# Redesigning a Two-Helix Minibinder against FlgN

## The starting design

The target is FlgN, a flagellar protein from Burkholderiaceae, known as a chaperone for flagellar hook-associated proteins.

Target sequence: MTRGEAVKRLIMNLRGDLARYEAFGDLLEKQLLAALSHDGVEMSRINAEVLVLAETLSVNLKARRVLAASIVGGDGPATIGDVLAKLSAAPREVLSRESQRFAECVERCKRLNERNAELIVSQQEILQRVFQKGDDLYAPN

Starting binder: MREERERLINEIRLRLYRVRLAYFDLQYIAAKIIKKAMSFFDPDDDDDDEPDIEELARQLRRGERELREQLRELRELAEELEE

In silico complex, binder last:
């Protein structure tokens, strides 16, 4: 595979996953709403979609790493910065723009996932305190 | 009676706990994918733990039917408690 072919594939990989991370963020928004409303059917549907995306994104991440390593030519893991340093101005600008769009979308997903984890934990702690106050309903034996 | 009501409540709590664990497993997979994606842009975000996300996702997907069944049973138990 030539470097030019690897760069084209990397750009297409990032564009495809940009759309997938946008969908992922939308699912994370819906996940929070379902969790707060105790909507188990909706939560099950969202979970199934998230798991399909997770599998696809993991496969695409592995492919992206192979492409990046091929472009850089070293033995270690290659970052986008390493890849950009190998390119002439025109392909560098295209890849830089696409990678920035991708990074912003991934960062959105990070914020949403962290928010959801915090709120779900807080909700469960509130429920535990409520059940602890009514300890005679909890006590086995 | 009181003993049966306590048994139903405890079963509801157990199923809620299992549902919560499944949701935390999902959030863990999401966090790992996000962290690995971020490591391409900033080597300081390197993920030193490399779980097999594809296998974890497949395991959780196979358990989806069981989670769905537990949620259905939870609803039935809650309705019985309200009688």
């Amino acid at each position: 595979m030539t470097r030019g072919e690897a760069v084209k594939r990397l750009i297409m990989n990032l564009r495809g996953d940009l759309a997938r991370y946008e969908a992922f963020g939308d699912l994370l928004e819906k996940q929070l709403l379902a969790a707060l409303s105790h909507d188990g059917v909706e939560m099950s549907r969202i979970n199934a979609e998230v798991l399909v995306l997770a599998e696809t994104l993991s496969v695409n991440l592995k492919a992206r790493r192979v492409l990046a390593a091929s472009i850089v030519g070293g033995d270690g893991p290659a970052t986008i910065g390493d890849v950009l340093a190998k390119l002439s101005a025109a392909p560098r600008e295209v890849l830089s723009r696409e990678s920035q769009r991708f990074a912003e979308c991934v960062e959105r997903c990070k914020r949403l996932n962290e928010r959801n984890a915090e709120l779900i934990v807080s909700q469960q702690e509130i429920l535990q305190r409520v059940f602890q106050k009514g300890d005679d309903l909890y006590a086995p034996n | 009676m009181r003993e049966e009501r306590e048994r139903l409540i405890n079963e509801i709590r157990l199923r809620l706990y299992r549902v919560r664990l499944a949701y935390f497993d999902l959030q863990y997979i999401a966090a790992k994918i996000i962290k690995k994606a971020m490591s391409f842009f900033d080597p300081d975000d390197d993920d030193d733990d490399e779980p097999d996300i594809e296998e974890l996702a497949r395991q959780l997907r196979r358990g989806e039917r069981e989670l769905r069944e537990q949620l259905r049973e939870l609803r039935e138990l809650a309705e019985e408690l309200e009688e």

The binder is an 83-residue minibinder of two helices joined by an acidic loop. Helix 1 lies along the target's own helices, with L26 against N47, V50 and L51, and F24 against V121. The loop carries F40 and F41 to I80, S99 and F102. Helix 2 adds charged contacts, among them a salt bridge from E54 to the target's K62. Structures and outcomes alike are computed, not measured: a model scores each predicted interface, and whether any design really binds is unknown.

## Y23N

The first round makes one swap in the middle of helix 1, Y23N, and it comes out ahead in the prediction. Y23 rests on the target's M43. N23 keeps that contact, reaches I120 and adds a hydrogen bond to N47. A smaller polar side chain probably suits the mixed surface here. N23 is carried forward.

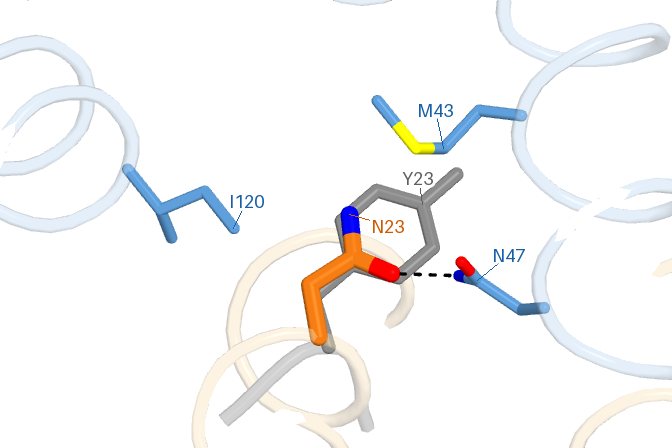
Y23N, with the old side chain in gray, the new one in orange and the target's M43, N47 and I120 in blue. These views use one predicted model apiece and draw its polar contacts as dashes; the description keeps to bonds found in a majority of the models.

## R13N, L26F and F40K

This round combines R13N and L26F on helix 1 with F40K in the loop, and it falls far behind. Before the swaps, R13 touches the target's F131, L26 sits on N47, V50 and L51, and F40 covers R64, A68, T79 and I80. The model cannot place the new binder with any certainty, so there are no new contacts to read. A lysine beside R64 may be repelled by like charge, but the round cannot separate the three swaps. The best design so far is unchanged.

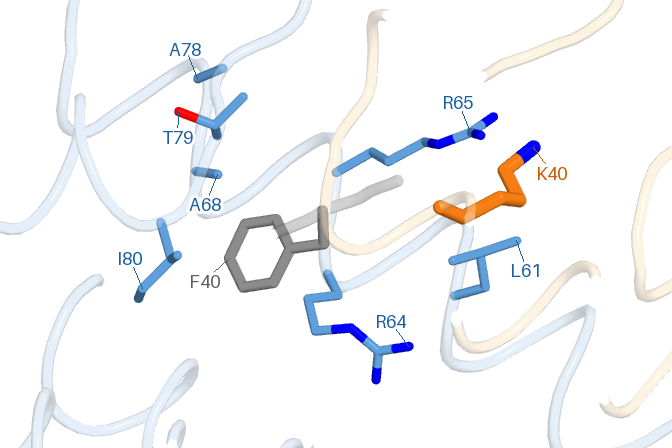
F40K, laid onto the earlier design's pose, near the target's R64, A68, T79 and I80.

## R20Q and L26I

Two helix 1 swaps, R20Q and L26I, come out ahead together. R20 rests on the target's L127; Q20 stays there and gains a hydrogen bond to Q123. I26 keeps all of L26's contacts with N47, V50 and L51, while nearby I29 picks up L51 and A54. One nonpolar side chain replacing another plausibly preserves the greasy contact, though neither swap is tested alone. Q20 and I26 both carry forward.

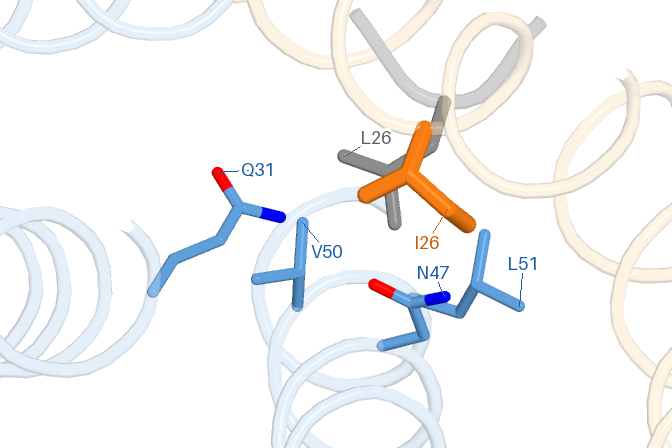
L26I, with the target's Q31, N47, V50 and L51.

## Q27A

Q27A, a single swap on helix 1, comes out level with the best design so far, which stays. Q27 makes a side-chain hydrogen bond to the target's Q31 and touches A117 and I120. A27 loses Q31 and I120 but keeps A117 and the backbone hydrogen bond to N113. Elsewhere, the binder's R13 gains a salt bridge with D135, which may offset part of the loss.

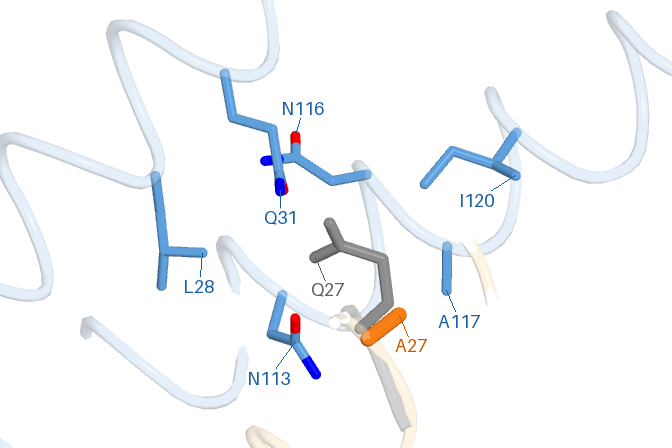
Q27A, with the target's Q31, N113, A117 and I120 among the residues drawn.

## R13K, L14I and R61K

R13K and L14I on helix 1, with R61K on helix 2, make no real difference in the prediction, and none is kept. K13 still rests on the target's F131, which L14 only grazes and I14 does not steadily reach. K61 holds R61's salt bridge with E55 and its contact with L51, adding V52. Keeping the positive charge probably explains why the salt bridge survives.

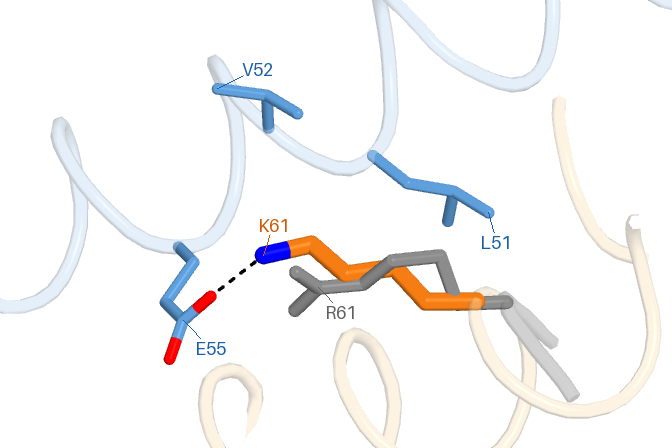
R61K, with the target's L51, V52 and E55.

## N10M, R13Y and F40Y

With N10M and R13Y on helix 1 and F40Y in the loop, the design drops far behind. N10 has no steady contact to lose, whereas R13 lies on the target's F131 and F40 on R64, A68, T79 and I80. Again the model finds no dependable placement for the variant. The contacts cannot say which swap is responsible, and the best design so far stands.

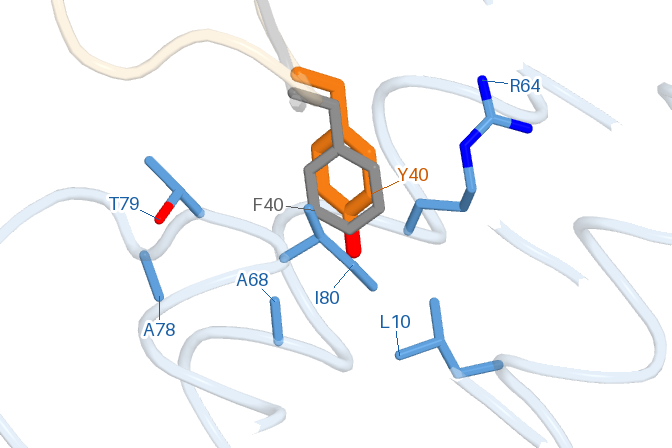
F40Y, with the target's L10, R64, A68, A78, T79 and I80.

## I33L

I33L, alone near the end of helix 1, finishes about even, so I33 stays. I33 rests on the target's L57 and S58; L33 keeps both and adds A54. Meanwhile I29 loses A54, and A37 loses Y21 and V106. The two side chains are similar in size and equally nonpolar, which likely accounts for the small effect.

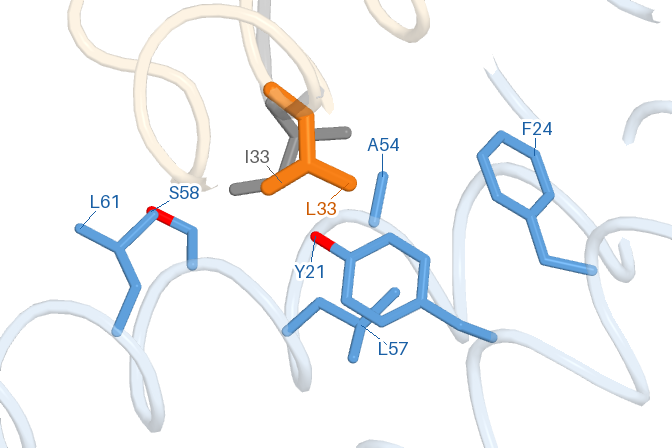
I33L, with the target's A54, L57 and S58 among the residues drawn.

## Y17E and F41L

Y17E on helix 1 and F41L in the loop leave the prediction about where it was, and neither is adopted. Y17 touches the target's L127, Q128 and F131, but E17 has no steady partner. L41 keeps F41's contacts with F102 and A103 and gives up I80 and S99. So much lost contact at so little predicted cost is not explained by the interface.

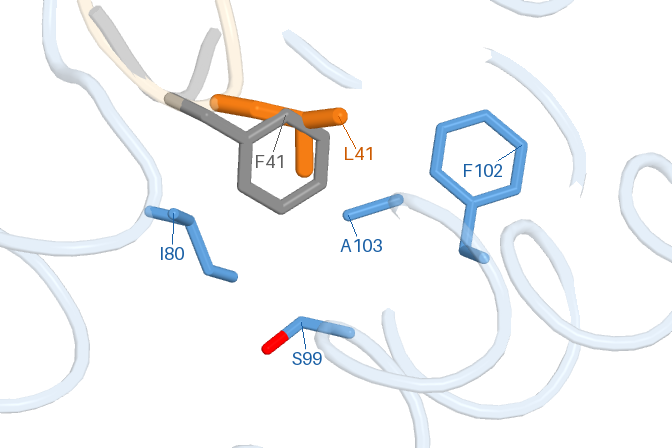
F41L, with the target's I80, S99, F102 and A103.

## L21F, R58E and L67H

L21F on helix 1, with R58E and L67H on helix 2, comes out behind, and the best design so far holds. Position 21 only grazes the target's Q124 before and after, and position 67 has no steady contact either way. R58's salt bridge with E55 disappears, and neighboring E54 loses its contacts with S58 and V59. Placing E58 near E55 probably sets like charges against each other.

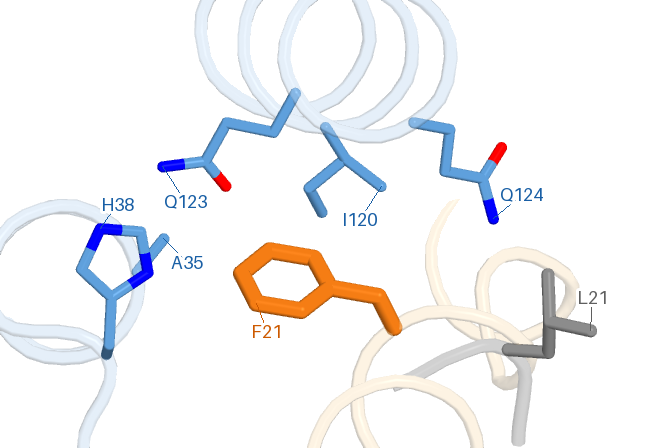
L21F, with the old binder laid onto the new pose and the target's Q123 and Q124 among the residues drawn.

## I9Y and F40M

I9Y at the start of helix 1 and F40M in the loop together come out level, and neither is retained. Y9 grazes the target's F131, where I9 has no steady contact. M40 keeps R64, I80 and the backbone hydrogen bond to I80, trading A68 and T79 for L61 and R65. Methionine is also large and nonpolar, a likely reason the contact survives.

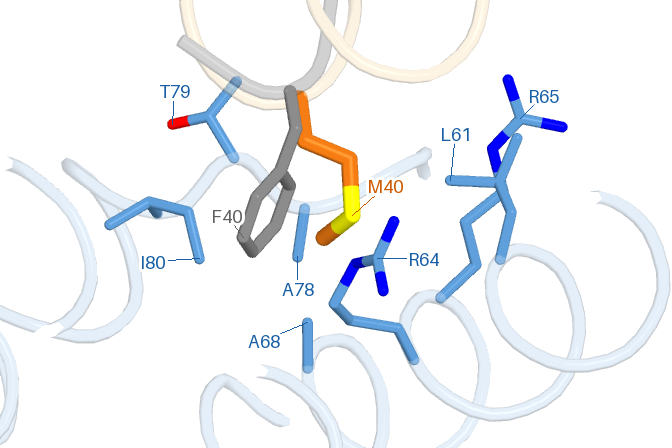
F40M, with the target's L61, R64, R65, A68, T79 and I80 among the residues drawn.

## L16M, S39N and E54D

L16M on helix 1, S39N in the loop and E54D on helix 2 land behind as a set and are dropped. M16 grazes the target's L127 just as L16 does. N39 loses S39's hydrogen bond to R65. D54 keeps the salt bridge with K62 and the hydrogen bond to S58, but no longer reaches E55 or V59, perhaps because aspartate is shorter.

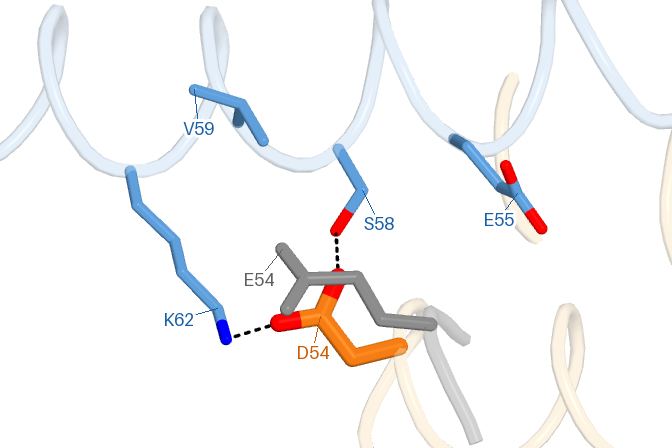
E54D, with the target's E55, S58, V59 and K62.

## Q27V, E54I and R68V

Another mixed round, Q27V on helix 1 with E54I and R68V on helix 2, also trails the best design so far, which remains. V27 loses Q27's hydrogen bond to the target's Q31. I54 still touches E55 and S58 but gives up the salt bridge with K62, as an uncharged side chain must. V68 rests on S44, which R68 only grazes. The three effects cannot be separated.

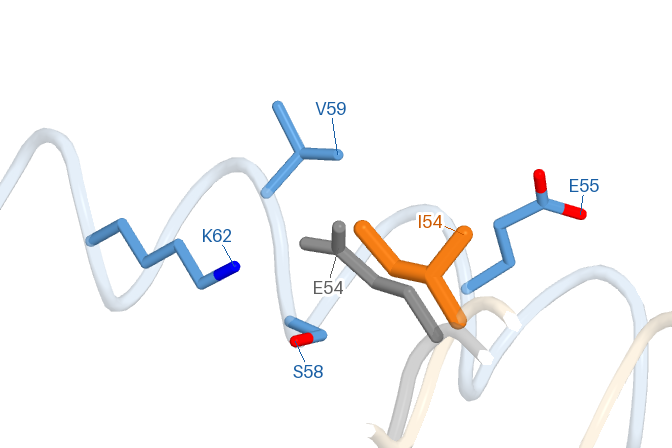
E54I, with the target's E55, S58, V59 and K62.

## R18L, S39D and E64T

R18L on helix 1, S39D in the loop and E64T on helix 2 come out behind, and none is kept. Position 18 has no steady contact before or after. D39 loses S39's hydrogen bond to the target's R65, and T64 loses E64's hydrogen bond to S44. Threonine's shorter side chain may not reach S44, but the blame cannot be assigned to one swap.

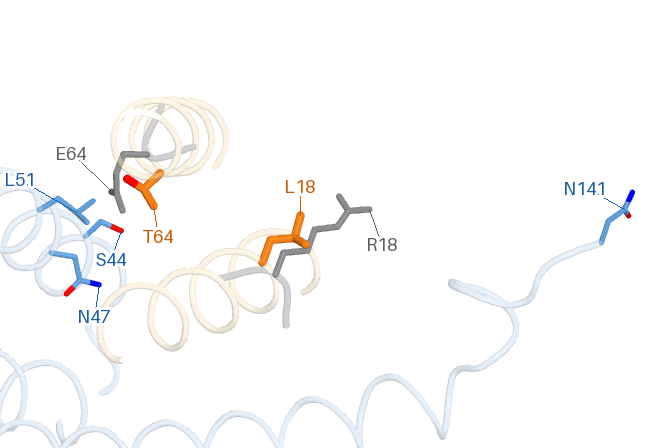
E64T and R18L, with the target's S44, N47, L51 and N141.

## L16A, A37T and F40M

L16A and A37T on helix 1, joined by F40M in the loop, move ahead of the best design so far, and all three carry forward. The whole pose shifts. A16 loses only a grazing touch on the target's L127, T37 exchanges Y21 and V106 for L57 and S58, and M40 now meets L14, S99 and F102. N23 moves from M43 and N47 to A35, and I26 from N47 to M43. Methionine's flexible, nonpolar chain may suit its new neighbors, but the gain belongs to the set.

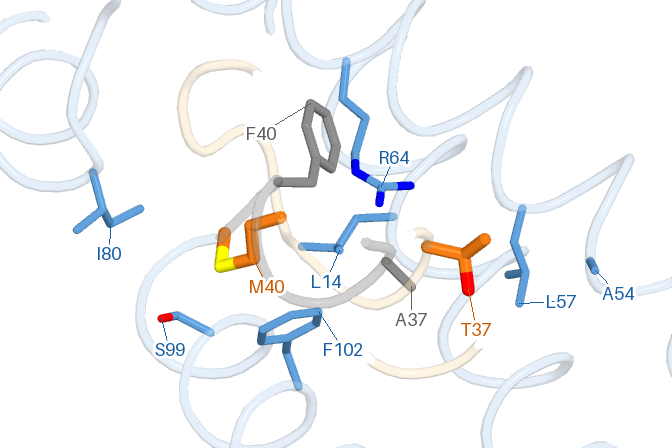
F40M and A37T, with the old binder laid onto the new pose and the target's L14, L57, S99 and F102 among the residues drawn.

## M38A and S39A

Two neighboring loop swaps, M38A and S39A, come out level and are not carried forward. M38 touches the target's Y21, F24, V106 and C109; A38 keeps only V106. A39 retains L61 and its backbone hydrogen bond to R64. Y21 loses the backbone bond from position 39 but gains hydrogen bonds from I34's backbone and T37, a possible compensation.

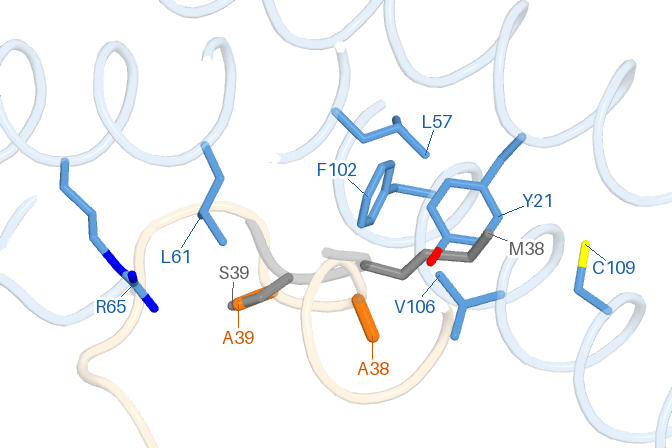
M38A and S39A, with the target's Y21, L61, V106 and C109 among the residues drawn.

## R13K

R13K, now tried alone on helix 1, changes the prediction little, and R13 stays. R13 only grazes the target's Q128 and Q132, while K13 rests on F131 and forms a salt bridge with D135. The opposite charges suit each other, yet the added contacts bring no clear predicted gain.

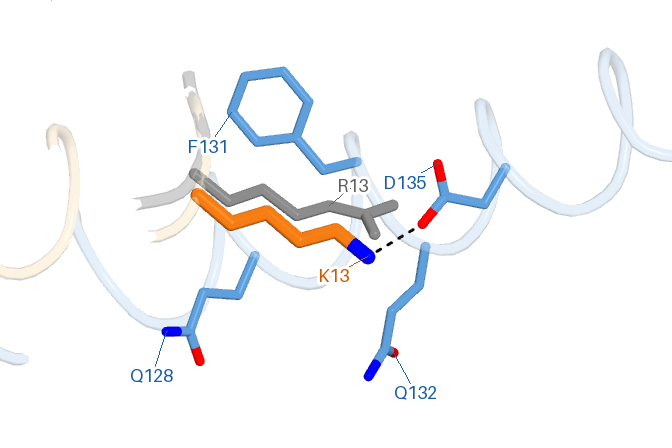
R13K, with the target's Q128, F131, Q132 and D135.

## R13K and M38L

Pairing R13K with the loop swap M38L puts the design behind, and both are dropped. K13 again rests on the target's F131. L38 holds V106 and adds E107 but loses Y21, F24 and C109. The pose shifts, returning N23 to M43 and N47. Since R13K alone is level, M38L appears to tip the balance, perhaps because leucine is less flexible than methionine.

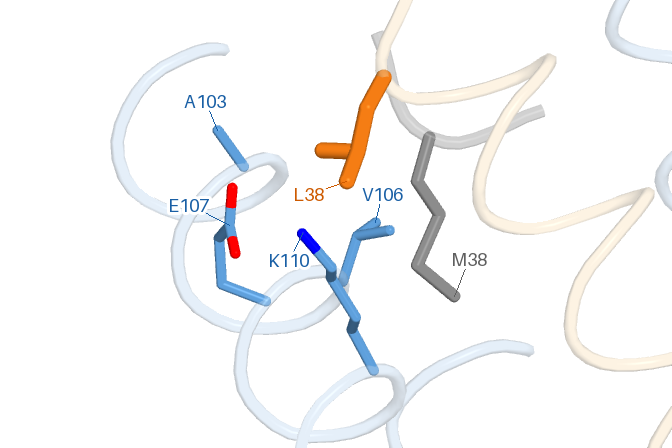
M38L, with the old binder laid onto the new pose and the target's A103, V106, E107 and K110.

## Q27N, F41I and E64M

Q27N on helix 1, F41I in the loop and E64M on helix 2 fall far behind, leaving the best design so far in place. N27 still bonds to the target's N113 but loses Q31 and N116. I41 gives up a broad patch, from L10 through R64 and R65 to I80 and V83, for F102 and A103. M64 touches S44 without the hydrogen bond. The smaller, non-aromatic I41 may fill that patch poorly, though the swaps are not separated.

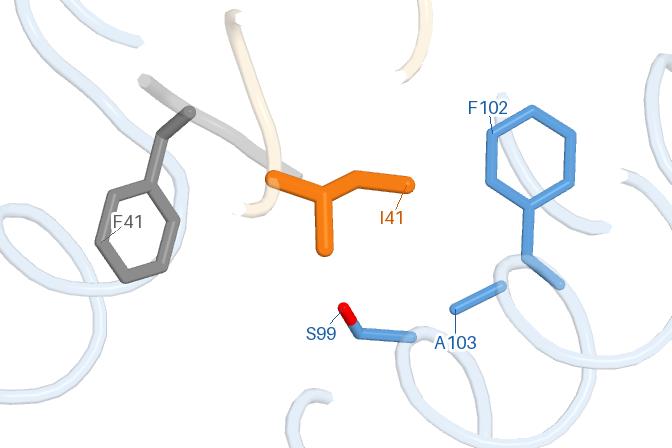
F41I, with the old binder laid onto the new pose and the target's S99, F102 and A103.

## I9Y and D46K

I9Y on helix 1 and D46K in the acidic loop come out behind, and neither is kept. I9 only grazes the target's D135, Y9 has no steady contact, and position 46 has none before or after. The pose shifts, with N23 back on M43 and N47 and F24 off A117 and V121. The local contacts do not explain why.

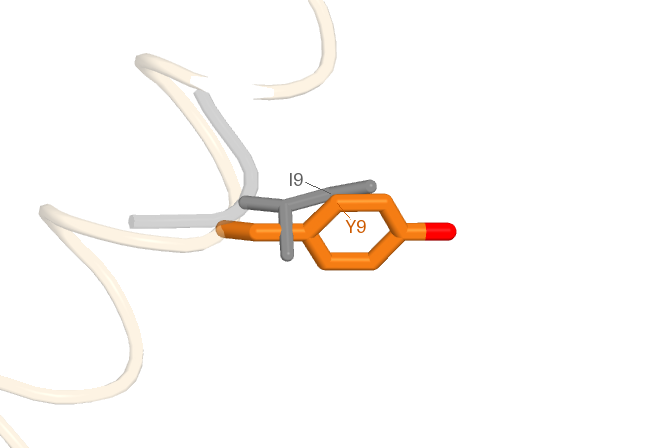
I9Y, with the old binder laid onto the new pose and no target residue close enough to be drawn.

## The final design

The overall best is the design carrying L16A, R20Q, Y23N, L26I, A37T and F40M, which comes out far ahead of the start in the prediction.

Final binder: MREERERLINEIRLRAYRVQLANFDIQYIAAKIIKKTMSMFDPDDDDDDEPDIEELARQLRRGERELREQLRELRELAEELEE

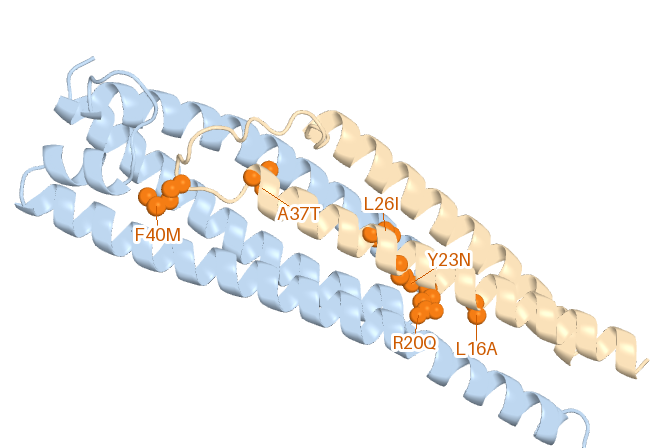
The whole final complex, with the target in pale blue, the binder in pale orange and the side chains that differ from the start as orange spheres.

## What this target wants from a binder

The predictions favor a helix 1 that alternates compact nonpolar side chains with polar ones. Position 23 has the clearest evidence: asparagine, tested alone, improves on tyrosine. I26 and I33 supply nonpolar contact to the target's M43, A54 and F24, and leucine does about as well at 33. Q27 bonds to Q31, N113 and N116, yet alanine alone is level in an earlier pose, so that network looks helpful rather than essential. At position 13, lysine can stand in for arginine.

The loop seems to want large nonpolar side chains. M40 meets L14, S99 and F102, and F41 covers the patch from L10 to V83. Lysine and tyrosine at 40 appear only in rounds that fall far behind, always with other swaps, so caution is better founded than a ban. Leucine at 41 is level in the earlier pose; isoleucine appears in a poor mixed round after the pose shifts. At 38, methionine is favored over leucine, though alanine is tolerated alongside S39A.

On helix 2, the predictions favor keeping E64 near S44 and a positive charge at 61, with A57 and L60 against L51. Changes at 54, 58 and 64 occur only in losing mixed rounds, so their separate costs are unknown. The safest course is to avoid setting like charges together, as with E58 near E55, and to check that a swap leaves the whole pose in place: each later round that shifts it comes out behind.